# Antibody Fv variants against a Flavobacteriales four helix bundle protein

A phenylalanine in a loop near the N terminus is the most distinctive residue of this site on a four helix bundle protein from Flavobacteriales. Both antibody chains touch it, and they also reach across neighboring helices that mix hydrophobic and charged side chains.

Target sequence: MEVNEPNFDKIYNLEDRLVRFAGECIFFVRKLDKTFELDYYKNQLIRSSGSVALNYGEAQGSITDKDFIFKVSLAVKELKESRNSLKVIDYINEGNLEERKWLLTEVEELIAIASKMINNKK

Starting design: VH: EVQLVQSGAEVKKPGSSVKVSCKASGGSINNLDISWVRQAPGQGLEWMGVIFPSVDYTNYAQKFQGRVTITADESTSTAYMELSSLRSEDTAVYYCARTVPPARALVSWGQGTLVTVSS VL: NFMLTQPHSVSESPGKTVTISCTRSSGSIGINFVQWYQQRPGSAPTTVIYEDSKRPSGVPDRFSGSIDSSSNSASLTISGLKTEDEADYYCQSTGDDVTTVVFGGGTKLTVL

A model of the two together, with the target as the first chain:
Amino acid sequence: MEVNEPNFDKIYNLEDRLVRFAGECIFFVRKLDKTFELDYYKNQLIRSSGSVALNYGEAQGSITDKDFIFKVSLAVKELKESRNSLKVIDYINEGNLEERKWLLTEVEELIAIASKMINNKK
Amino acid sequence: EVQLVQSGAEVKKPGSSVKVSCKASGGSINNLDISWVRQAPGQGLEWMGVIFPSVDYTNYAQKFQGRVTITADESTSTAYMELSSLRSEDTAVYYCARTVPPARALVSWGQGTLVTVSS
Amino acid sequence: NFMLTQPHSVSESPGKTVTISCTRSSGSIGINFVQWYQQRPGSAPTTVIYEDSKRPSGVPDRFSGSIDSSSNSASLTISGLKTEDEADYYCQSTGDDVTTVVFGGGTKLTVL
């Protein structure tokens, strides 16, 4: 079966963490049952988690603090949407338990980091 | 493989400051999240704080808030922990360790730096 | 916040199995991941378990980690004890604020 365990020796900056988060969401939803209600949350999670990495990547090119804050705020919004989709899937007890715990733990930390970055720029 | 090499032992007087260094090899410090942990003689591990250099994120344990400053210098691939207003109770071995998400698991520990605070 | 409580010491004979507990005082142990560290005298700690039950490369499979929701605790289990396993062991989790780190008080394992 596919092994997607974290590489303990890999080096991660924030952009790489966000890309990994999106990727782990893809691996997680691939293993979910194909039902109408799960398909909704699968699609939402893939969209929101992918948008985080894109918005953060754009923020790194910002010239002004105001533009940076705006772009990172969009990433925080998408992280919170990802968290909500994951919470619904967790509530109905779907998917691998350890993978859900990993994703929920990572998204909480990513929200905290990104929120701190916004506050540091204000 | 990331390795962390710390600066040598220090003897300090009460009321002074100490700045311990933690040099990373096998990767840029900018891509490493570094925690600092101390251990007083015969005691357990005590987390002091963390830095994520790539995003200039720091978070400190409440006990050390106001006395500890953790920084990183990308050009020298080195993280620093500075503890001010030293007391005899701050006598400890200070470790840096790479923090890995999401669990904040501490891996690739430095060798430790003994800081002795005495008159 | 909360505390992680470990027994002060445990002992067991070579070849036997020992379990070291790590009990969370408030909130659920299962919300955040638990790590375990081994520290031999005079040495820096090393990671033997991360993310509740995973082993880093090079850690023998006789080391295992588990979570017990009913007792609100994590456990490190070492089977086939060897004299080289004699060390201090610490559990670690993150705080209610996921940005902080909390250690247990440590357990001295004696292999008699």

All structures and binding outcomes here come from computation, and none has been measured. H: and L: mark the binder's heavy and light chains, and target residues have no prefix. Numbering is sequential along each chain and follows no antibody scheme. Each step starts from the best design so far.

## Step 1: L:I29W

L:I29W is predicted to leave the stability of the complex about the same, so the starting design stays. In CDR-L1, the isoleucine only grazes K101, and tryptophan finds no steady partner. L:G30 loses its backbone hydrogen bond to K101 while L:I31 picks up L104 and T105, changes that may offset each other.

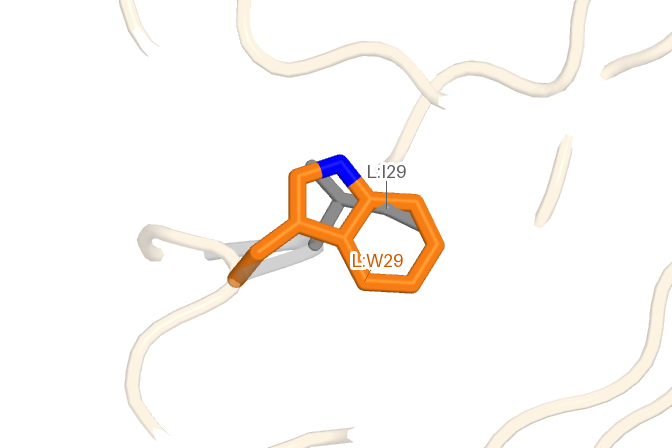
L:I29W, with the old side chain gray and the new one orange; target residues, blue in close-ups, are too distant to appear. These views use one predicted model apiece and draw its polar contacts as dashes; some don't hold up in repeat predictions, and the text doesn't count them.

## Step 2: H:A105T

H:A105T is predicted to stabilize the complex and is carried forward. Neither side chain at this CDR-H3 position touches the target steadily in this comparison, and H:P102 loses contact with T105 and E106. The contacts do not explain the gain.

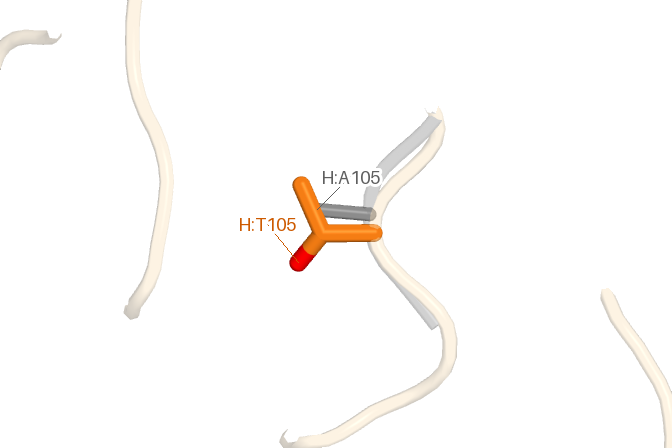
H:A105T, with no target residue near enough to draw.

## Step 3: H:T58I/H:R104K

Together, H:T58I/H:R104K are predicted to stabilize the complex, and both are kept. In CDR-H2, isoleucine only brushes K116, as threonine does. In CDR-H3, lysine preserves arginine's salt bridge to E109 but not its packing there. Among other shifts, H:D33 pairs with R17 and comes close to the similarly charged E109. Neither substitution can be credited alone.

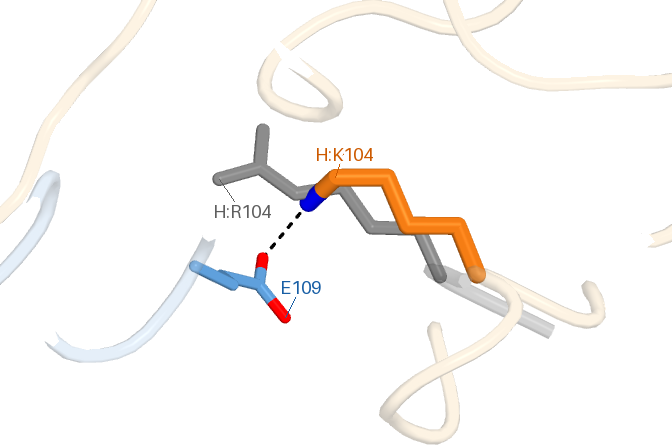
H:R104K beside target E109.

## Step 4: L:I31H

Predicted stability hardly moves with L:I31H, which is not kept. Isoleucine and histidine both just skim K101 and T105, suggesting that this CDR-L1 side chain contributes little.

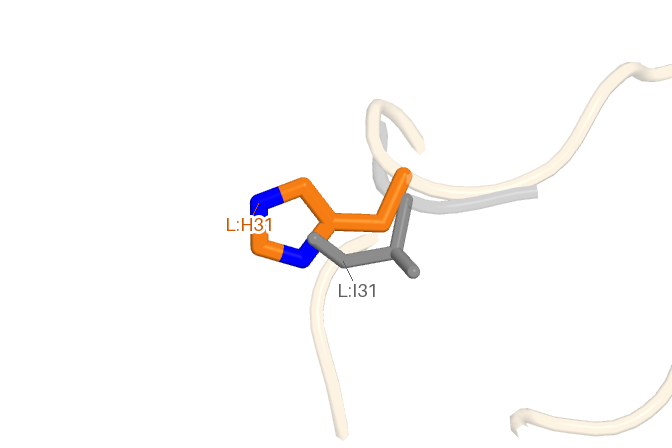
L:I31H, with no target residue in drawing range.

## Step 5: H:P102R

H:P102R is predicted to destabilize the complex greatly, so proline stays. This CDR-H3 proline rests against W102, T105 and E106. Arginine retains W102 and adds a backbone hydrogen bond to E109, but places its positive charge near R20. Repulsion and the loss of proline's compact, rigid shape probably both matter.

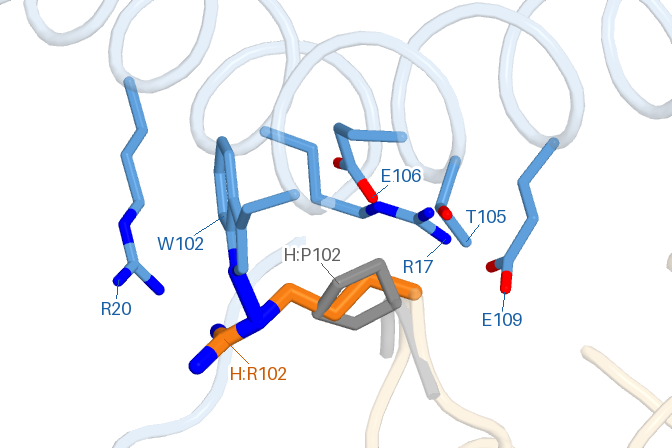
H:P102R among target R17, R20, W102, T105, E106 and E109.

## Step 6: H:D33G/H:V107A

The pair H:D33G/H:V107A is predicted to destabilize the complex and is dropped. Glycine in CDR-H1 removes both the salt bridge to R17 and the negative charge near E109. Alanine in CDR-H3 still meets F8, though with a smaller side chain than valine, and H:R98 loses its hydrogen bond to the K10 backbone. Lost bulk at either position could be responsible.

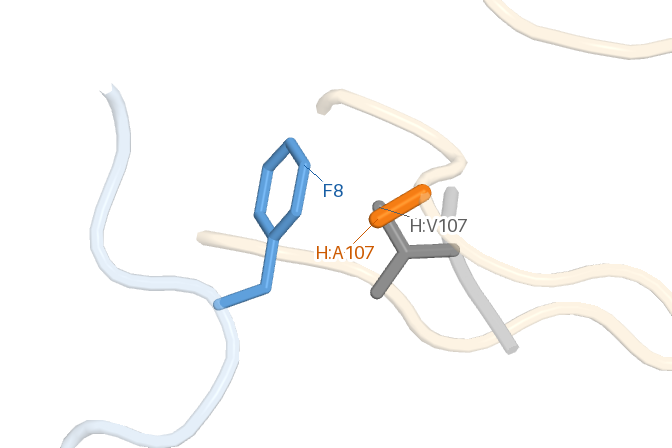
H:V107A next to target F8.

## Step 7: H:V55W

H:V55W is predicted to destabilize the complex, and valine remains. From CDR-H2, valine covers the hydrophobic L14 and M117. Tryptophan spreads over N13, L14, R17 and I113 but leaves M117, while H:F52 loses N13. The large ring may disturb its neighbors' fit despite reaching more of the target.

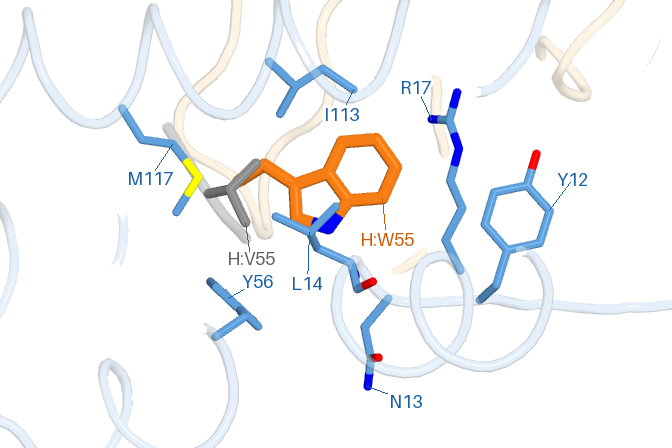
H:V55W with nearby target residues, including N13, L14, R17, I113 and M117.

## Step 8: L:Y50F/L:S53Q

With L:Y50F/L:S53Q, the complex is predicted to be about as stable as before, and neither is retained. At framework position L:50, phenylalanine keeps tyrosine's contact with F8 and adds P6, so the ring may be what matters. In CDR-L2, glutamine loses serine's faint contact with E98.

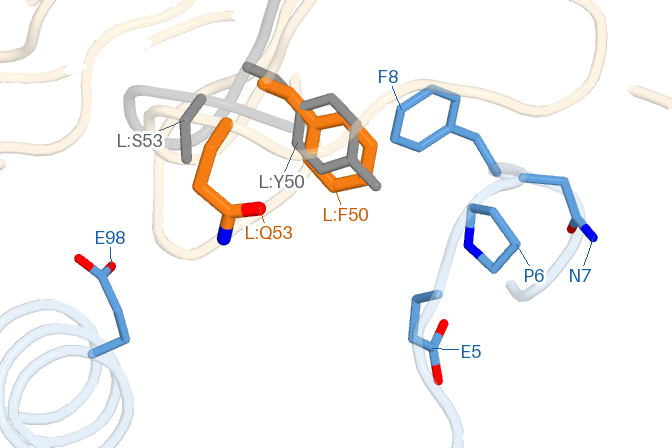
L:Y50F/L:S53Q with target E5, P6, N7, F8 and E98.

## Step 9: L:V98D

L:V98D is predicted to destabilize the complex and is set aside. The CDR-L3 valine lies against E108 and E109, whereas aspartate touches T105 instead. A carboxylate is probably a poor match for this acidic patch, which a neutral side chain can approach without repulsion.

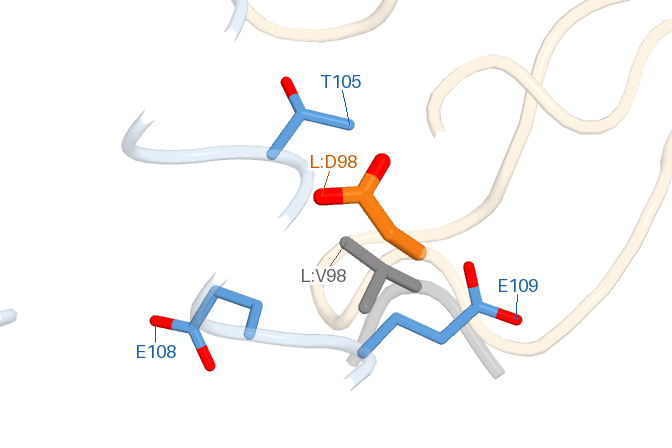
L:V98D near target T105, E108 and E109.

## Step 10: H:Y57Q

The prediction for H:Y57Q is essentially unchanged stability, so tyrosine stays. Glutamine preserves this CDR-H2 position's packing against I113 and K116 and adds a hydrogen bond to the I113 backbone. The aromatic ring appears dispensable. The H:D33 salt bridge to R17 also disappears, with no net penalty.

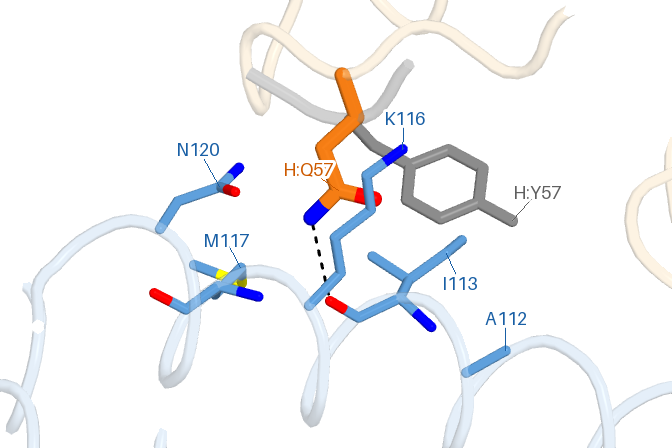
H:Y57Q alongside target A112, I113, K116, M117 and N120.

## Step 11: L:E51F

L:E51F is predicted to destabilize the complex and is not adopted. In the best design so far, this CDR-L2 glutamate makes only glancing contact with E98 and W102. Phenylalanine settles against W102, while L:F33 gains E98 and loses T105. The added ring may push L:F33 out of a better position.

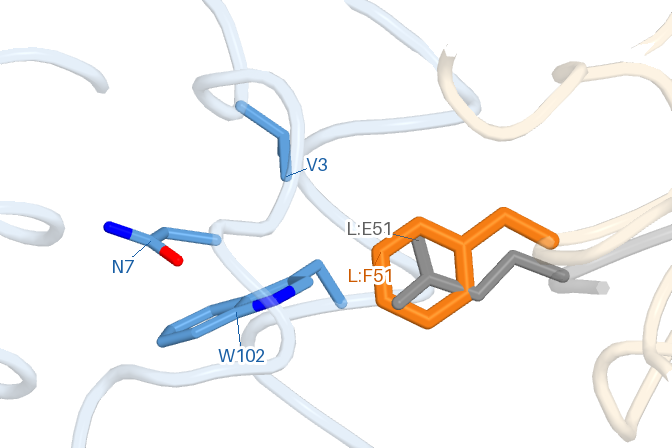
L:E51F with target V3, N7 and W102.

## Step 12: L:F33W

L:F33W is predicted to destabilize the complex severely, so phenylalanine is retained. Both rings reach from CDR-L1 to K101, W102 and T105, so the contacts do not explain the loss. One possibility is that the larger indole fits the same space only with strain.

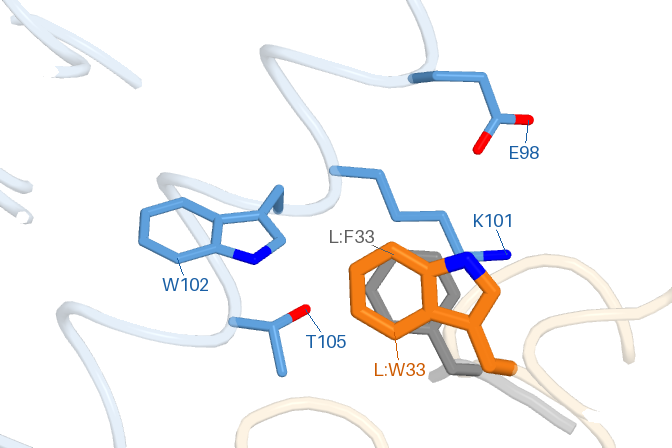
L:F33W facing target E98, K101, W102 and T105.

## Step 13: H:D33L

H:D33L is predicted to stabilize the complex and joins the best design so far. Aspartate forms a salt bridge with R17 but also sits near E109, whereas leucine touches each only lightly. Elsewhere, H:F52 regains I113, H:D56 adds a hydrogen bond to N120 and L:K54 pairs with E98, while L:V98 loses E109.

Relief from repulsion, and from the cost of shielding a carboxylate from water, plausibly outweighs the lost salt bridge. Glycine in step 6 also removes the charge, but it lacks leucine's bulk and comes with another substitution.

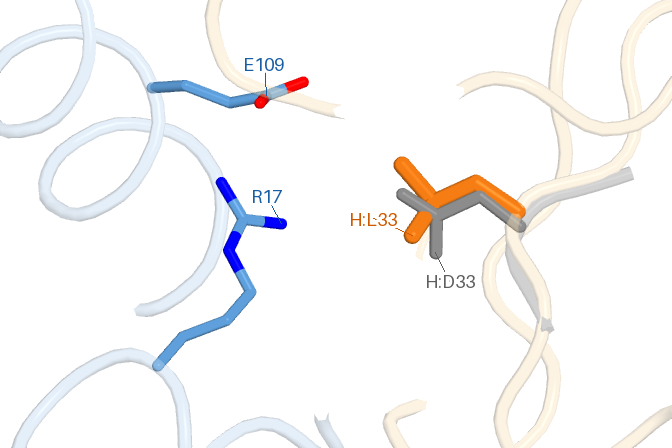
H:D33L near target R17 and E109.

## Step 14: H:R98G

H:R98G is predicted to destabilize the complex, so arginine stays. This CDR-H3 residue donates hydrogen bonds to the backbone of F8 and K10, while glycine scarcely reaches F8. F8 gains H:V2, H:L4 and H:L32 as neighbors and loses H:T105 and L:Y50, which suggests that arginine holds the target loop in position.

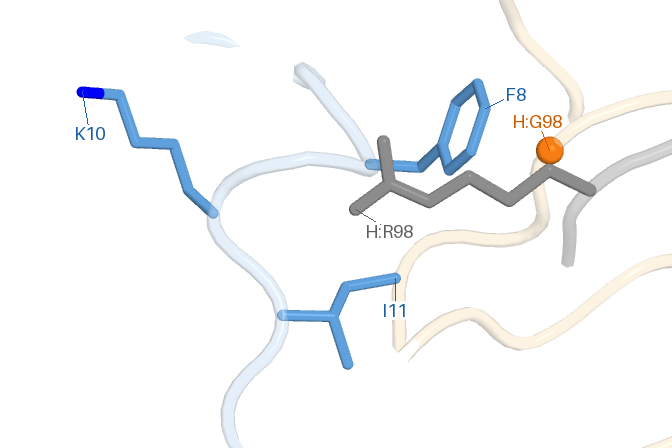
H:R98G with target F8, K10 and I11.

## Step 15: H:Y57K

H:Y57K is predicted to destabilize the complex sharply and is discarded. Lysine keeps tyrosine's contact with I113 but loses K116, and the adjacent H:D56 loses its hydrogen bonds to N120. Since neutral glutamine is tolerated, positive charge near K116 is a likelier cause than the missing ring.

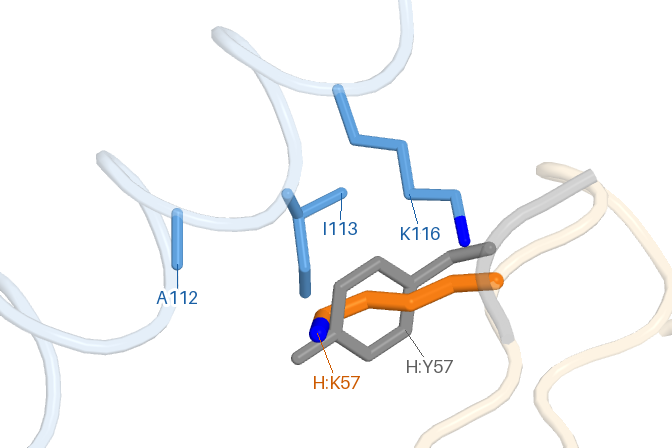
H:Y57K beside target A112, I113 and K116.

## Step 16: H:Y57V

H:Y57V is predicted to have little effect on stability and is not carried forward. Valine keeps K116 but gives up I113, and H:I58 gains a backbone hydrogen bond to K116. Tyrosine, glutamine and valine are all uncharged and all touch K116, which may be what this position requires.

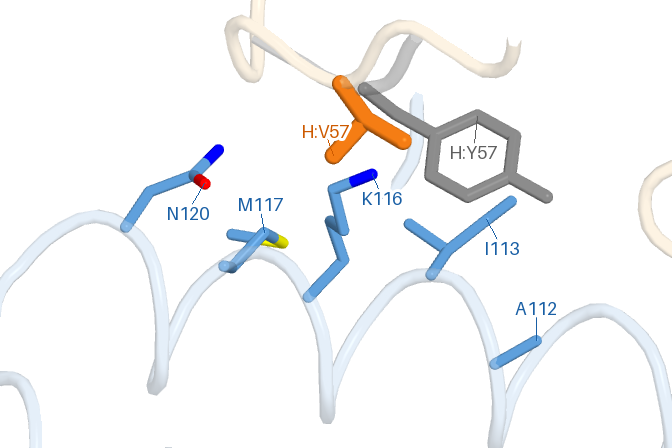
H:Y57V with target A112, I113, K116, M117 and N120.

## Step 17: H:F52V

H:F52V is predicted to destabilize the complex strongly, and phenylalanine remains. Its ring spans N13, L14 and I113 from CDR-H2, whereas valine makes no lasting target contact. Valine is probably too short to bridge these separate stretches of the target.

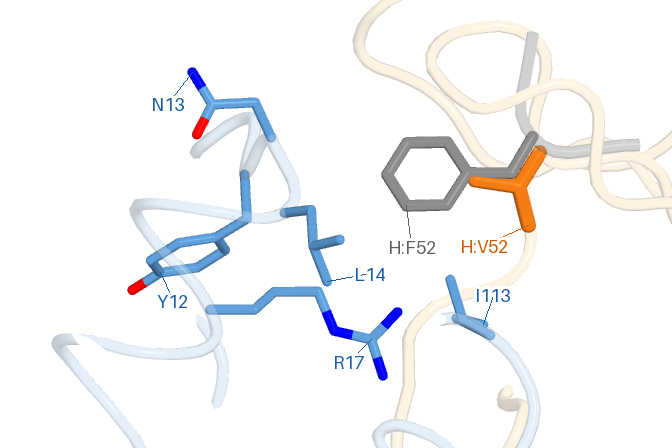
H:F52V among target Y12, N13, L14, R17 and I113.

## Combined design: H:D33L/H:T58I/H:R104K/H:A105T

The best design overall is that of step 13, carrying H:D33L/H:T58I/H:R104K/H:A105T and an unchanged light chain. Together these substitutions are predicted to stabilize the complex greatly relative to the start, and the interface is modelled with confidence.

Final design: VH: EVQLVQSGAEVKKPGSSVKVSCKASGGSINNLLISWVRQAPGQGLEWMGVIFPSVDYINYAQKFQGRVTITADESTSTAYMELSSLRSEDTAVYYCARTVPPAKTLVSWGQGTLVTVSS VL: NFMLTQPHSVSESPGKTVTISCTRSSGSIGINFVQWYQQRPGSAPTTVIYEDSKRPSGVPDRFSGSIDSSSNSASLTISGLKTEDEADYYCQSTGDDVTTVVFGGGTKLTVL

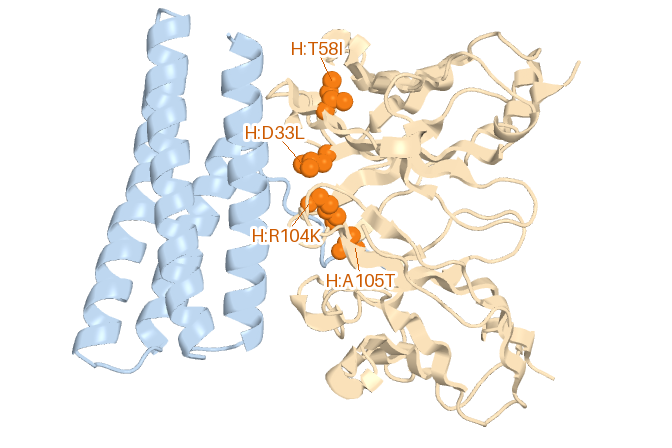
The whole final complex, with the target pale blue, the binder pale orange and side chains that differ from the start as orange spheres.

## What this target wants from a binder

At the target's loop, the predictions favor an arginine at H:98 that bonds to the backbone. F8 itself is surrounded by H:V100, H:V107, L:Y50 and L:P56, joined in the final model by H:T105.

On the helices, they favor closely matched shapes: phenylalanine at H:52 across N13, L14 and I113, valine at H:55 against L14 and M117, and H:P102 and L:F33 around W102 and T105. Shrinking H:F52 to valine is disfavored, as are tryptophan at H:55 or L:33 and phenylalanine at L:51.

The favored design pairs H:K104 with E109, L:D52 with K101 and L:K54 with E98. At H:33, where R17 and E109 are both close, the predictions prefer leucine to aspartate even at the cost of a salt bridge, and H:57 accepts varied uncharged side chains. They argue against introducing like charges, namely an acid at L:98 beside E108 and E109, or a base at H:102 near R20 or at H:57 near K116.